Changing a minibinder against a hemerythrin domain-containing protein

A lysine near the start of a target helix offers a binder a positive charge, a long hydrocarbon stem and an exposed stretch of backbone. It sits at one end of a mostly helical site on a hemerythrin domain-containing protein from a Planctomycetota bacterium, faced here by a 64-residue minibinder. Nothing was made or tested in the laboratory, so all structures and outcomes are predictions.

Target sequence: MDAIQLLKRDHDQFRALLEKLEETSDRAIKARSALFHSLKAELVAHETIEEEILYPTMAEHRSAEDIVAHSYEEHHVIDVLLDELETLSFEDEAWSAKAHVLKENLEHHLEDEEEDLFPKALRLLSAEERADLGDEMEERQDEVLEAAVAHPHARVDKPR

Starting binder: MAAVAAIILTVALITNSTTFYGIAYYLVNGPNDDEDDDLLLVKLFFDFLPMQLEQYRERRRRRR

Backbone model:
């Protein structure tokens, strides 16, 4: 699969999960838990394949260094928000407010990638290179998702 | 509710869907004090089904 096509598919999944999560009542604890942990698992796997595979490949090109550095920092913000949401009770009023902040930050990150990072990747990488990266990324994504499903409450943001 | 969760779990394994896995998991393992929450989980399964099937068909089309 083309690496960029894989990532755009993930972006569609994130948007669907965010929409349903926002629509979910603070009294619907099971539904909120299912949606949040699916979003978290999918985000962790998505960030992992970008940070391990796509971003290092793009950073070999000087013209992509700043975009890649910016993307790493956006991931860090999202990771912090995911950990804070994991700590709060799902029925807490602050949970809904922080979930909205997560939604805003995640949507901004998706838009930055779709408007800047992905077009740059299409310009810098051949179709063959993107297909090879996509195959590697898909395999790695399956591994990370399996681990994330097994440990749904694990911290996302690693201490430095 | 066990039969419903088993069906959803089967579909989750076929489609490789974390969303369906989570739905099945909380139908079985969540607190069983709110039938409306269980109904919402089932509604979410159907809400996501078209997207998950489209992603599954895409993966099959690419494979040999």
């Amino acid at each position: 699969m083309d690496a960029i096509q894989l990532l755009k598919r993930d972006h569609d999944q994130f948007r669907a999960l965010l929409e349903k999560l926002e629509e979910t009542s603070d009294r619907a604890i099971k539904a909120r838990s299912a949606l949040f942990h699916s979003l978290k698992a999918e985000l962790v796997a998505h960030e992992t394949i970008e940070e391990e595979i796509l971003y290092p490949t793009m950073a070999e090109h000087r013209s992509a260094e700043d975009i890649v550095a910016h993307s790493y920092e956006e991931h860090h913000v999202i990771d912090v928000l995911l950990d804070e949401l994991e700590t709060l009770s799902f029925e807490d009023e602050a949970w809904s407010a922080k979930a909205h902040v997560l939604k805003e930050n995640l949507e901004h990150h998706l838009e930055d990638e779709e408007e800047d990072l992905f077009p740059k990747a299409l310009r810098l990488l051949s179709a063959e290179e993107r297909a090879d990266l996509g195959d590697e990324m898909e395999e790695r994504q399956d591994e990370v998702l399996e681990a994330a499903v097994a440990h749904p409450h694990a911290r996302v943001d690693k201490p430095r | 509710m066990a039969a419903v969760a088993a069906i959803i779990l089967t579909v989750a394994l076929i489609t490789n869907s974390t969303t369906f896995y989570g739905i099945a998991y909380y139908l079985v393992n969540g607190p069983n004090d709110d039938e409306d929450d269980d109904l919402l989980l089932v509604k979410l399964f159907f809400d996501f089904l078209p997207m998950q099937l489209e992603q599954y068909r895409e993966r099959r089309r690419r494979r040999r």

That lysine is the target's K30. The binder meets the site mainly through its second and third helices. Each mutant is built on the working design, the best so far, and compared with it.

The first change is D37→W, in the binder's third helix. D37 rests against target A28 and K30 and hydrogen-bonds to the backbone of I29, K30 and A31. Carrying D37→W, the modelled complex appears much less stable than the working design. No reliable binding pose emerges. A carboxylate suits the free amide groups at the start of a helix, and a bulky indole probably cannot cap them.

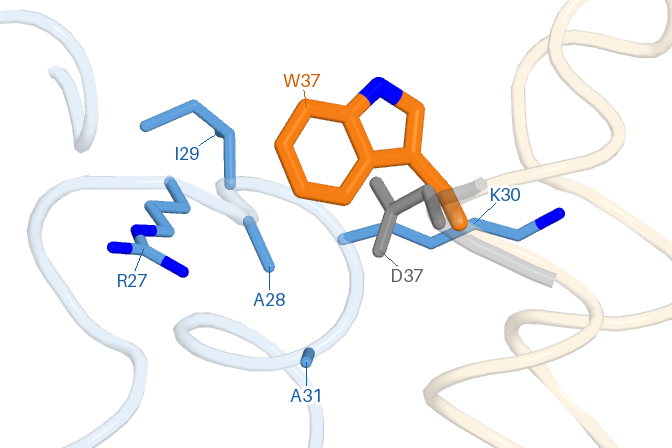
Binder D37→W beside target A28 to A31, with the old side chain gray, the new one orange and target residues blue. The close-ups each come from a single predicted structure, whose polar contacts are dashed; the text follows the consensus of the predictions, so the two can differ.

M51→N replaces a third-helix methionine that lies against target Q13 and A16. This mutant looks like a step backward in the prediction. Asparagine only grazes Q13, and is probably too short and polar to cover the same surface.

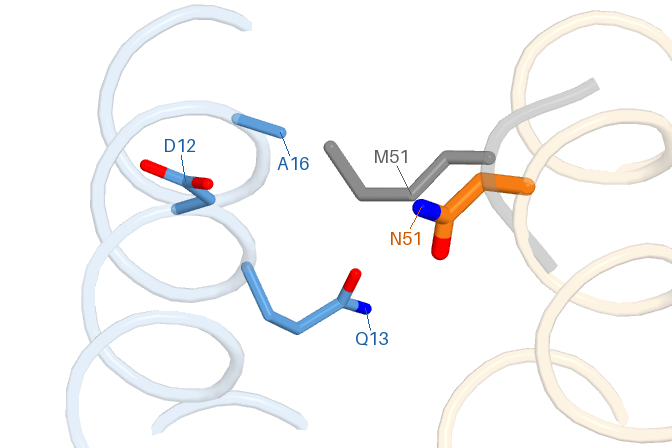
Binder M51→N near target D12, Q13 and A16.

One turn away, F48→Q changes a ring nestled among target A16, L17, K20 and L35. If tested, it is predicted to come out far behind the working design. The binder has no convincing placement, likely because a polar amide serves this hydrophobic patch poorly.

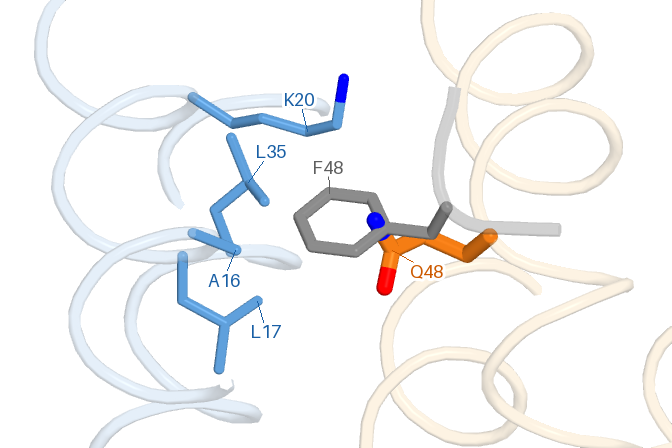
Binder F48→Q among target A16, L17, K20 and L35.

T18→R comes with L41→H. T18, in the second helix, touches and hydrogen-bonds to target S38 and E42, while L41, in the third, lies against K30 and A31. The predicted effect on binding is a large reduction. No dependable pose remains. Arginine may crowd a small polar site, or histidine may spoil nonpolar packing, but the pair cannot tell us which.

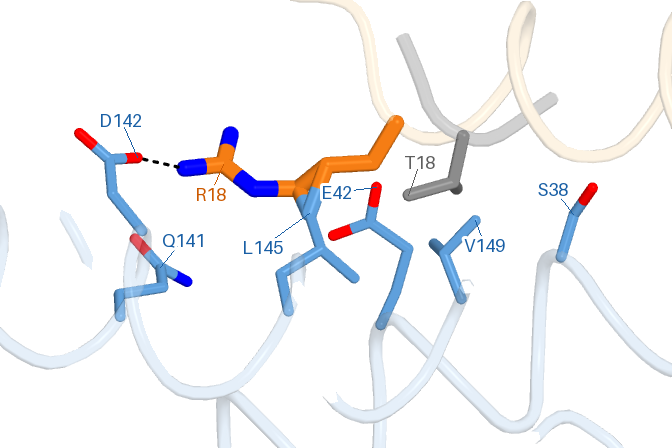
Binder T18→R near target S38, E42, L145 and V149.

D37→E lengthens the acid at the target's helix start, and Q55→F replaces a third-helix glutamine that touches target R9 and hydrogen-bonds to Q13. Together they leave predicted binding flat and are not kept. E37 still bonds to the backbone of target I29 and K30, though not A31. F55 lies against R9 and Q13, and binder Q52 also loses its bond to Q13. New packing may offset the lost hydrogen bonds.

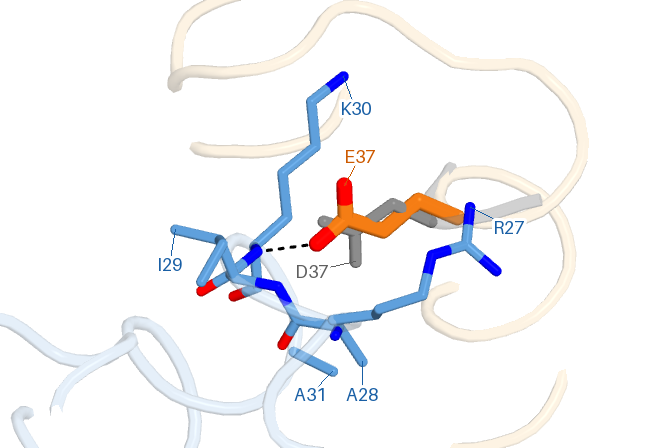
Binder D37→E beside target A28 to A31.

R62→Y changes a residue in the binder's tail that touches target M1 and forms a salt bridge with E138, but sits near the like-charged R9. It is expected to leave affinity intact and is set aside. Tyrosine keeps only the M1 contact, so losing an attraction and a repulsion may roughly cancel.

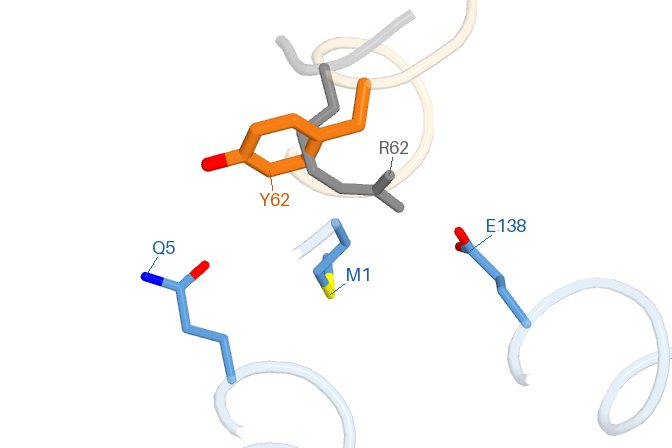
Binder R62→Y near target M1, Q5 and E138.

L41→I alters the leucine against target K30 and A31, and R62→I replaces the same tail arginine near M1 and E138. Carrying both, the modelled complex appears much less stable. Its pose is uncertain. Since position 62 tolerates tyrosine, suspicion falls on isoleucine's branching close to the backbone at 41, though that change is not isolated.

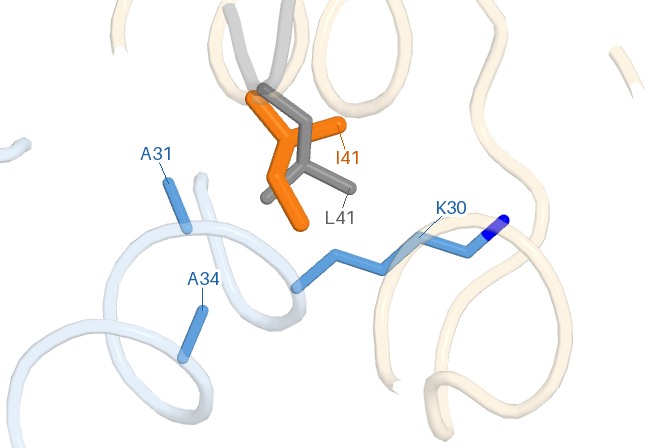
Binder L41→I near target K30, A31 and A34.

D38→E extends a third-helix acid that forms a salt bridge with target K30, while M51→F puts a ring in place of the methionine on Q13 and A16. This mutant looks like a large step backward in the prediction. No trustworthy pose is found. Glutamate retains the charge, making a poor fit of the rigid ring plausible but unproven.

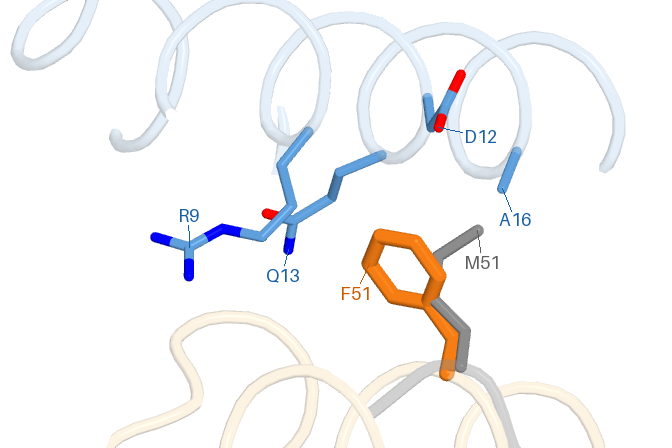
Binder M51→F near target R9, D12, Q13 and A16.

R59→Y changes a residue late in the third helix that only brushes target R9 and E138. If tested, it is predicted to come out level with the working design, which stays unchanged. Tyrosine makes no lasting contact, suggesting that this position contributes little.

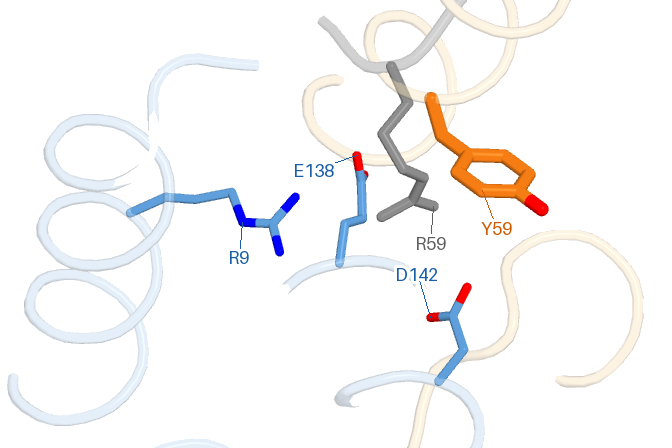
Binder R59→Y near target R9, E138 and D142.

L41→I, at the contact with target K30 and A31, is now paired with E58→A, which trims a third-helix glutamate touching M1. The predicted effect on binding is a large reduction. Again the binder finds no secure placement. Two unfavorable pairs sharing L41→I strengthen the suspicion that leucine's shape matters.

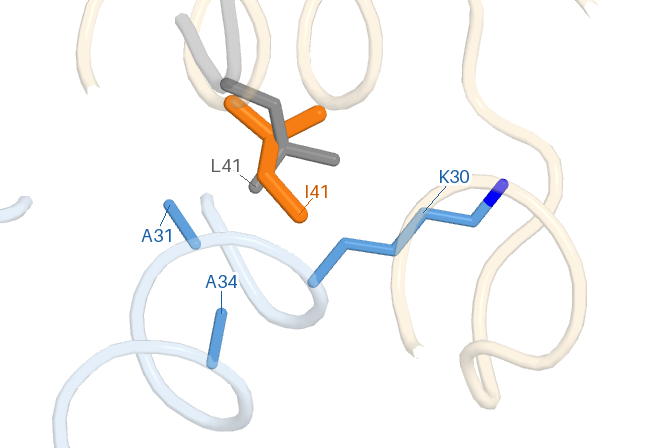
Binder L41→I beside target K30, A31 and A34.

N32→Q lengthens a binder loop residue that skims target K30. Predicted binding stays flat, and the change is dropped. Glutamine holds no steady contact, so there was probably little here to lose.

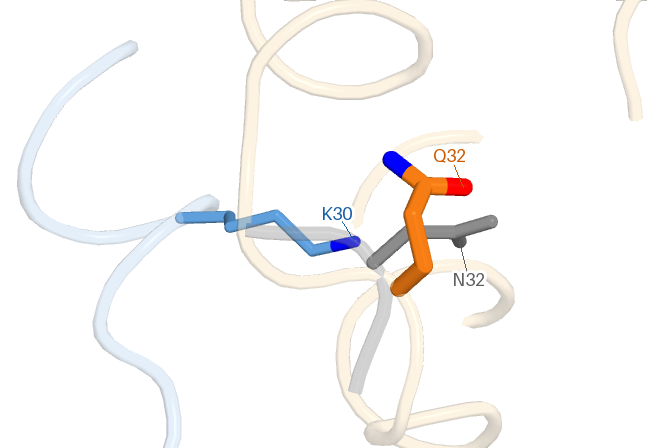
Binder N32→Q near target K30.

N16→D adds charge to a loop residue that grazes target D142, and L44→E does so at a third-helix leucine set against K20, A31 and L35. The pair is expected to lower affinity sharply. No reliable pose appears. An acid facing D142 could repel it, and an acid on the hydrophobic patch would be costly to bury; either could be responsible.

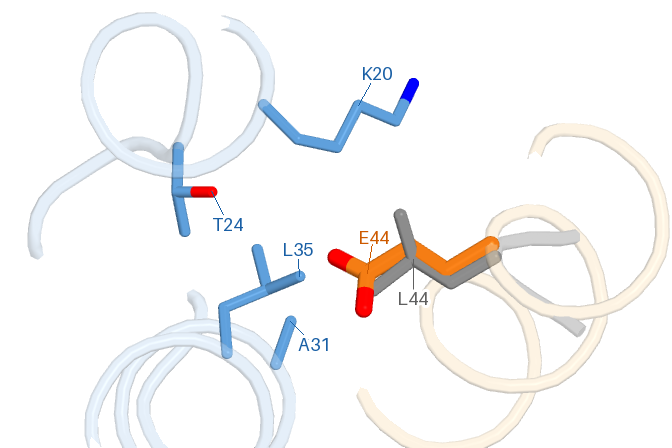
Binder L44→E near target K20, T24, A31 and L35.

N16→R gives that loop position near target D142 a positive charge, alongside D37→E at the backbone of I29 to A31. Carrying both, the modelled complex appears more stable, and it becomes the working design. R16 forms a salt bridge with D142, while E37 bonds to I29 and K30 but not A31. The salt bridge is the likelier source of the gain, although N16→R is never tried alone.

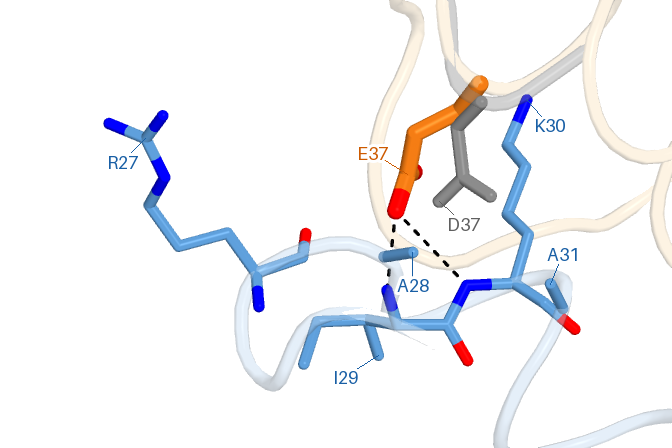
Binder D37→E next to target A28 to A31.

M51→R is combined with E58→R. In the new working design, M51 covers target D12, Q13 and A16, and E58 touches M1 and R9. This mutant looks like a large step backward in the prediction. R51 retains only A16, and R58 has no stable contact. Binder Q55 loses its contact with R9 and R62 its salt bridge to E138, despite some new contacts elsewhere. Lost packing and added positive charge near target R9 may both loosen this end.

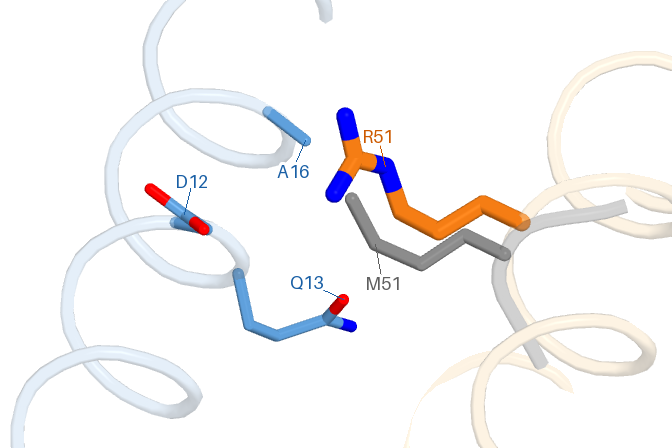
Binder M51→R near target D12, Q13 and A16.

G22→F adds a side chain in the second helix, where glycine hardly reaches target A34. If tested, it is predicted to come out far ahead, so it joins the working design. The ring settles against target A34, H37, S38, V149 and P152, apparently filling space that glycine left empty. Its neighbors adjust: binder Y26 gains a hydrogen bond to H37 and leaves K30, while T18 gains packing on E42 and loses its bond to S38.

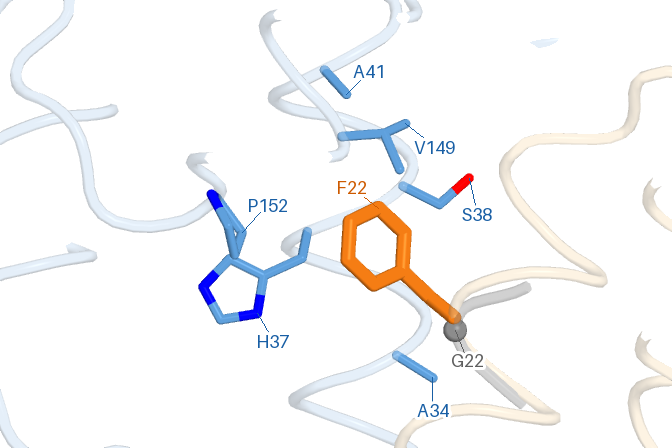
Binder G22→F among target A34, H37, S38, A41, V149 and P152.

E37→D shortens the acid bonded to the backbone of target I29 and K30, and D38→M removes the salt bridge to K30. The predicted effect on binding is neutral, and neither change is kept. D37 regains the bond to A31, M38 lies against K30, and binder Y26 and N29 gain backbone hydrogen bonds with K30. These contacts may compensate for the missing charge pair.

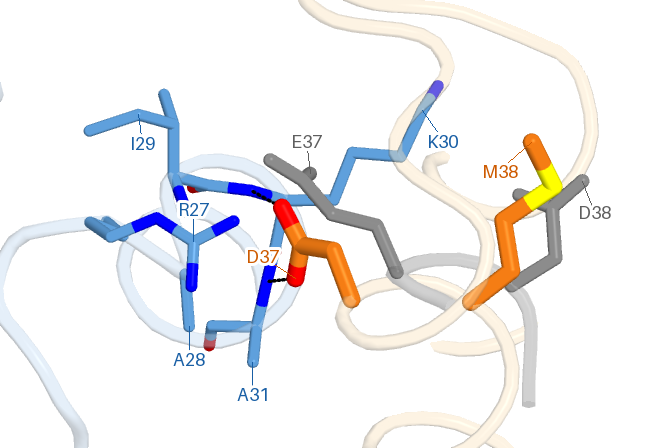
Binder E37→D and D38→M beside target A28 to A31.

E58→D shortens a glutamate that now only brushes target R9. Predicted binding is flat, and the working design stands. Aspartate makes no persistent contact, consistent with a peripheral position. Binder P31 also loses touch with distant K30, which the local contacts do not explain.

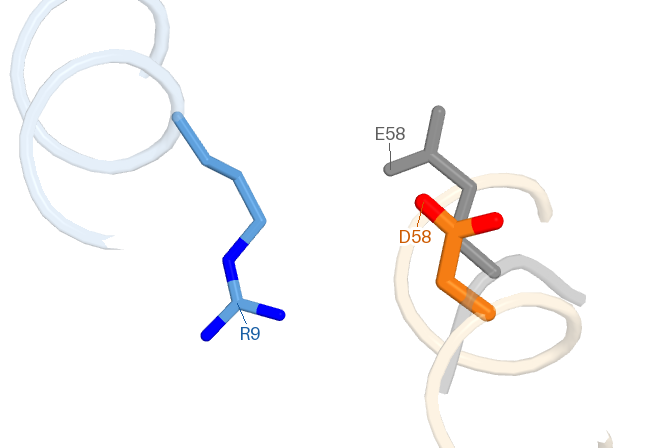
Binder E58→D near target R9.

The best design carries N16→R, G22→F and D37→E. It is predicted to bind far better than the starting binder, with a confidently modelled interface.

Final binder: MAAVAAIILTVALITRSTTFYFIAYYLVNGPNDDEDEDLLLVKLFFDFLPMQLEQYRERRRRRR

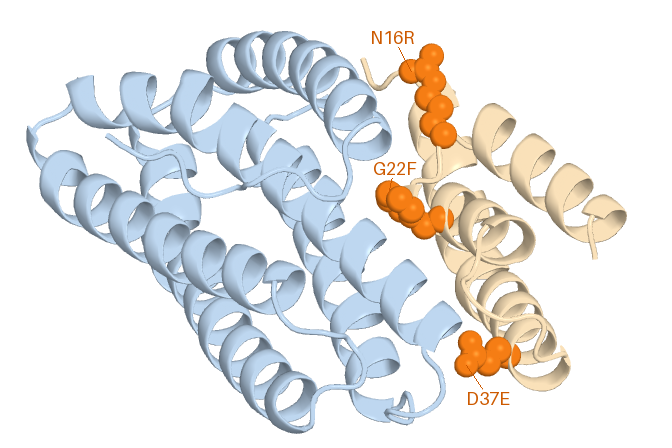
The final complex, with the target pale blue, the binder pale orange and side chains that differ from the start as orange spheres.

For this target, the predictions favor hydrophobic packing flanked by well-placed charges. The clearest support is for phenylalanine at binder position 22, between target A34, H37 and V149, and at 48, against A16, L17 and L35. Methionine at 51 outperforms asparagine. Leucines at 41 and 44 and a small, hydrogen-bonding threonine at 18 are worth keeping, though that evidence comes from paired changes.

At the edges, the predictions favor an acid of either length at binder position 37, capping the target helix that holds K30, and probably arginine at 16, facing D142. Positions 32, 59 and 62 each tolerate the single change tried, while 38 and 55 appear adaptable in pairs. The predictions argue against a bulky ring at 37, polar replacements in the hydrophobic stripe of the third helix, and possibly isoleucine at 41 or extra positive charge near target R9.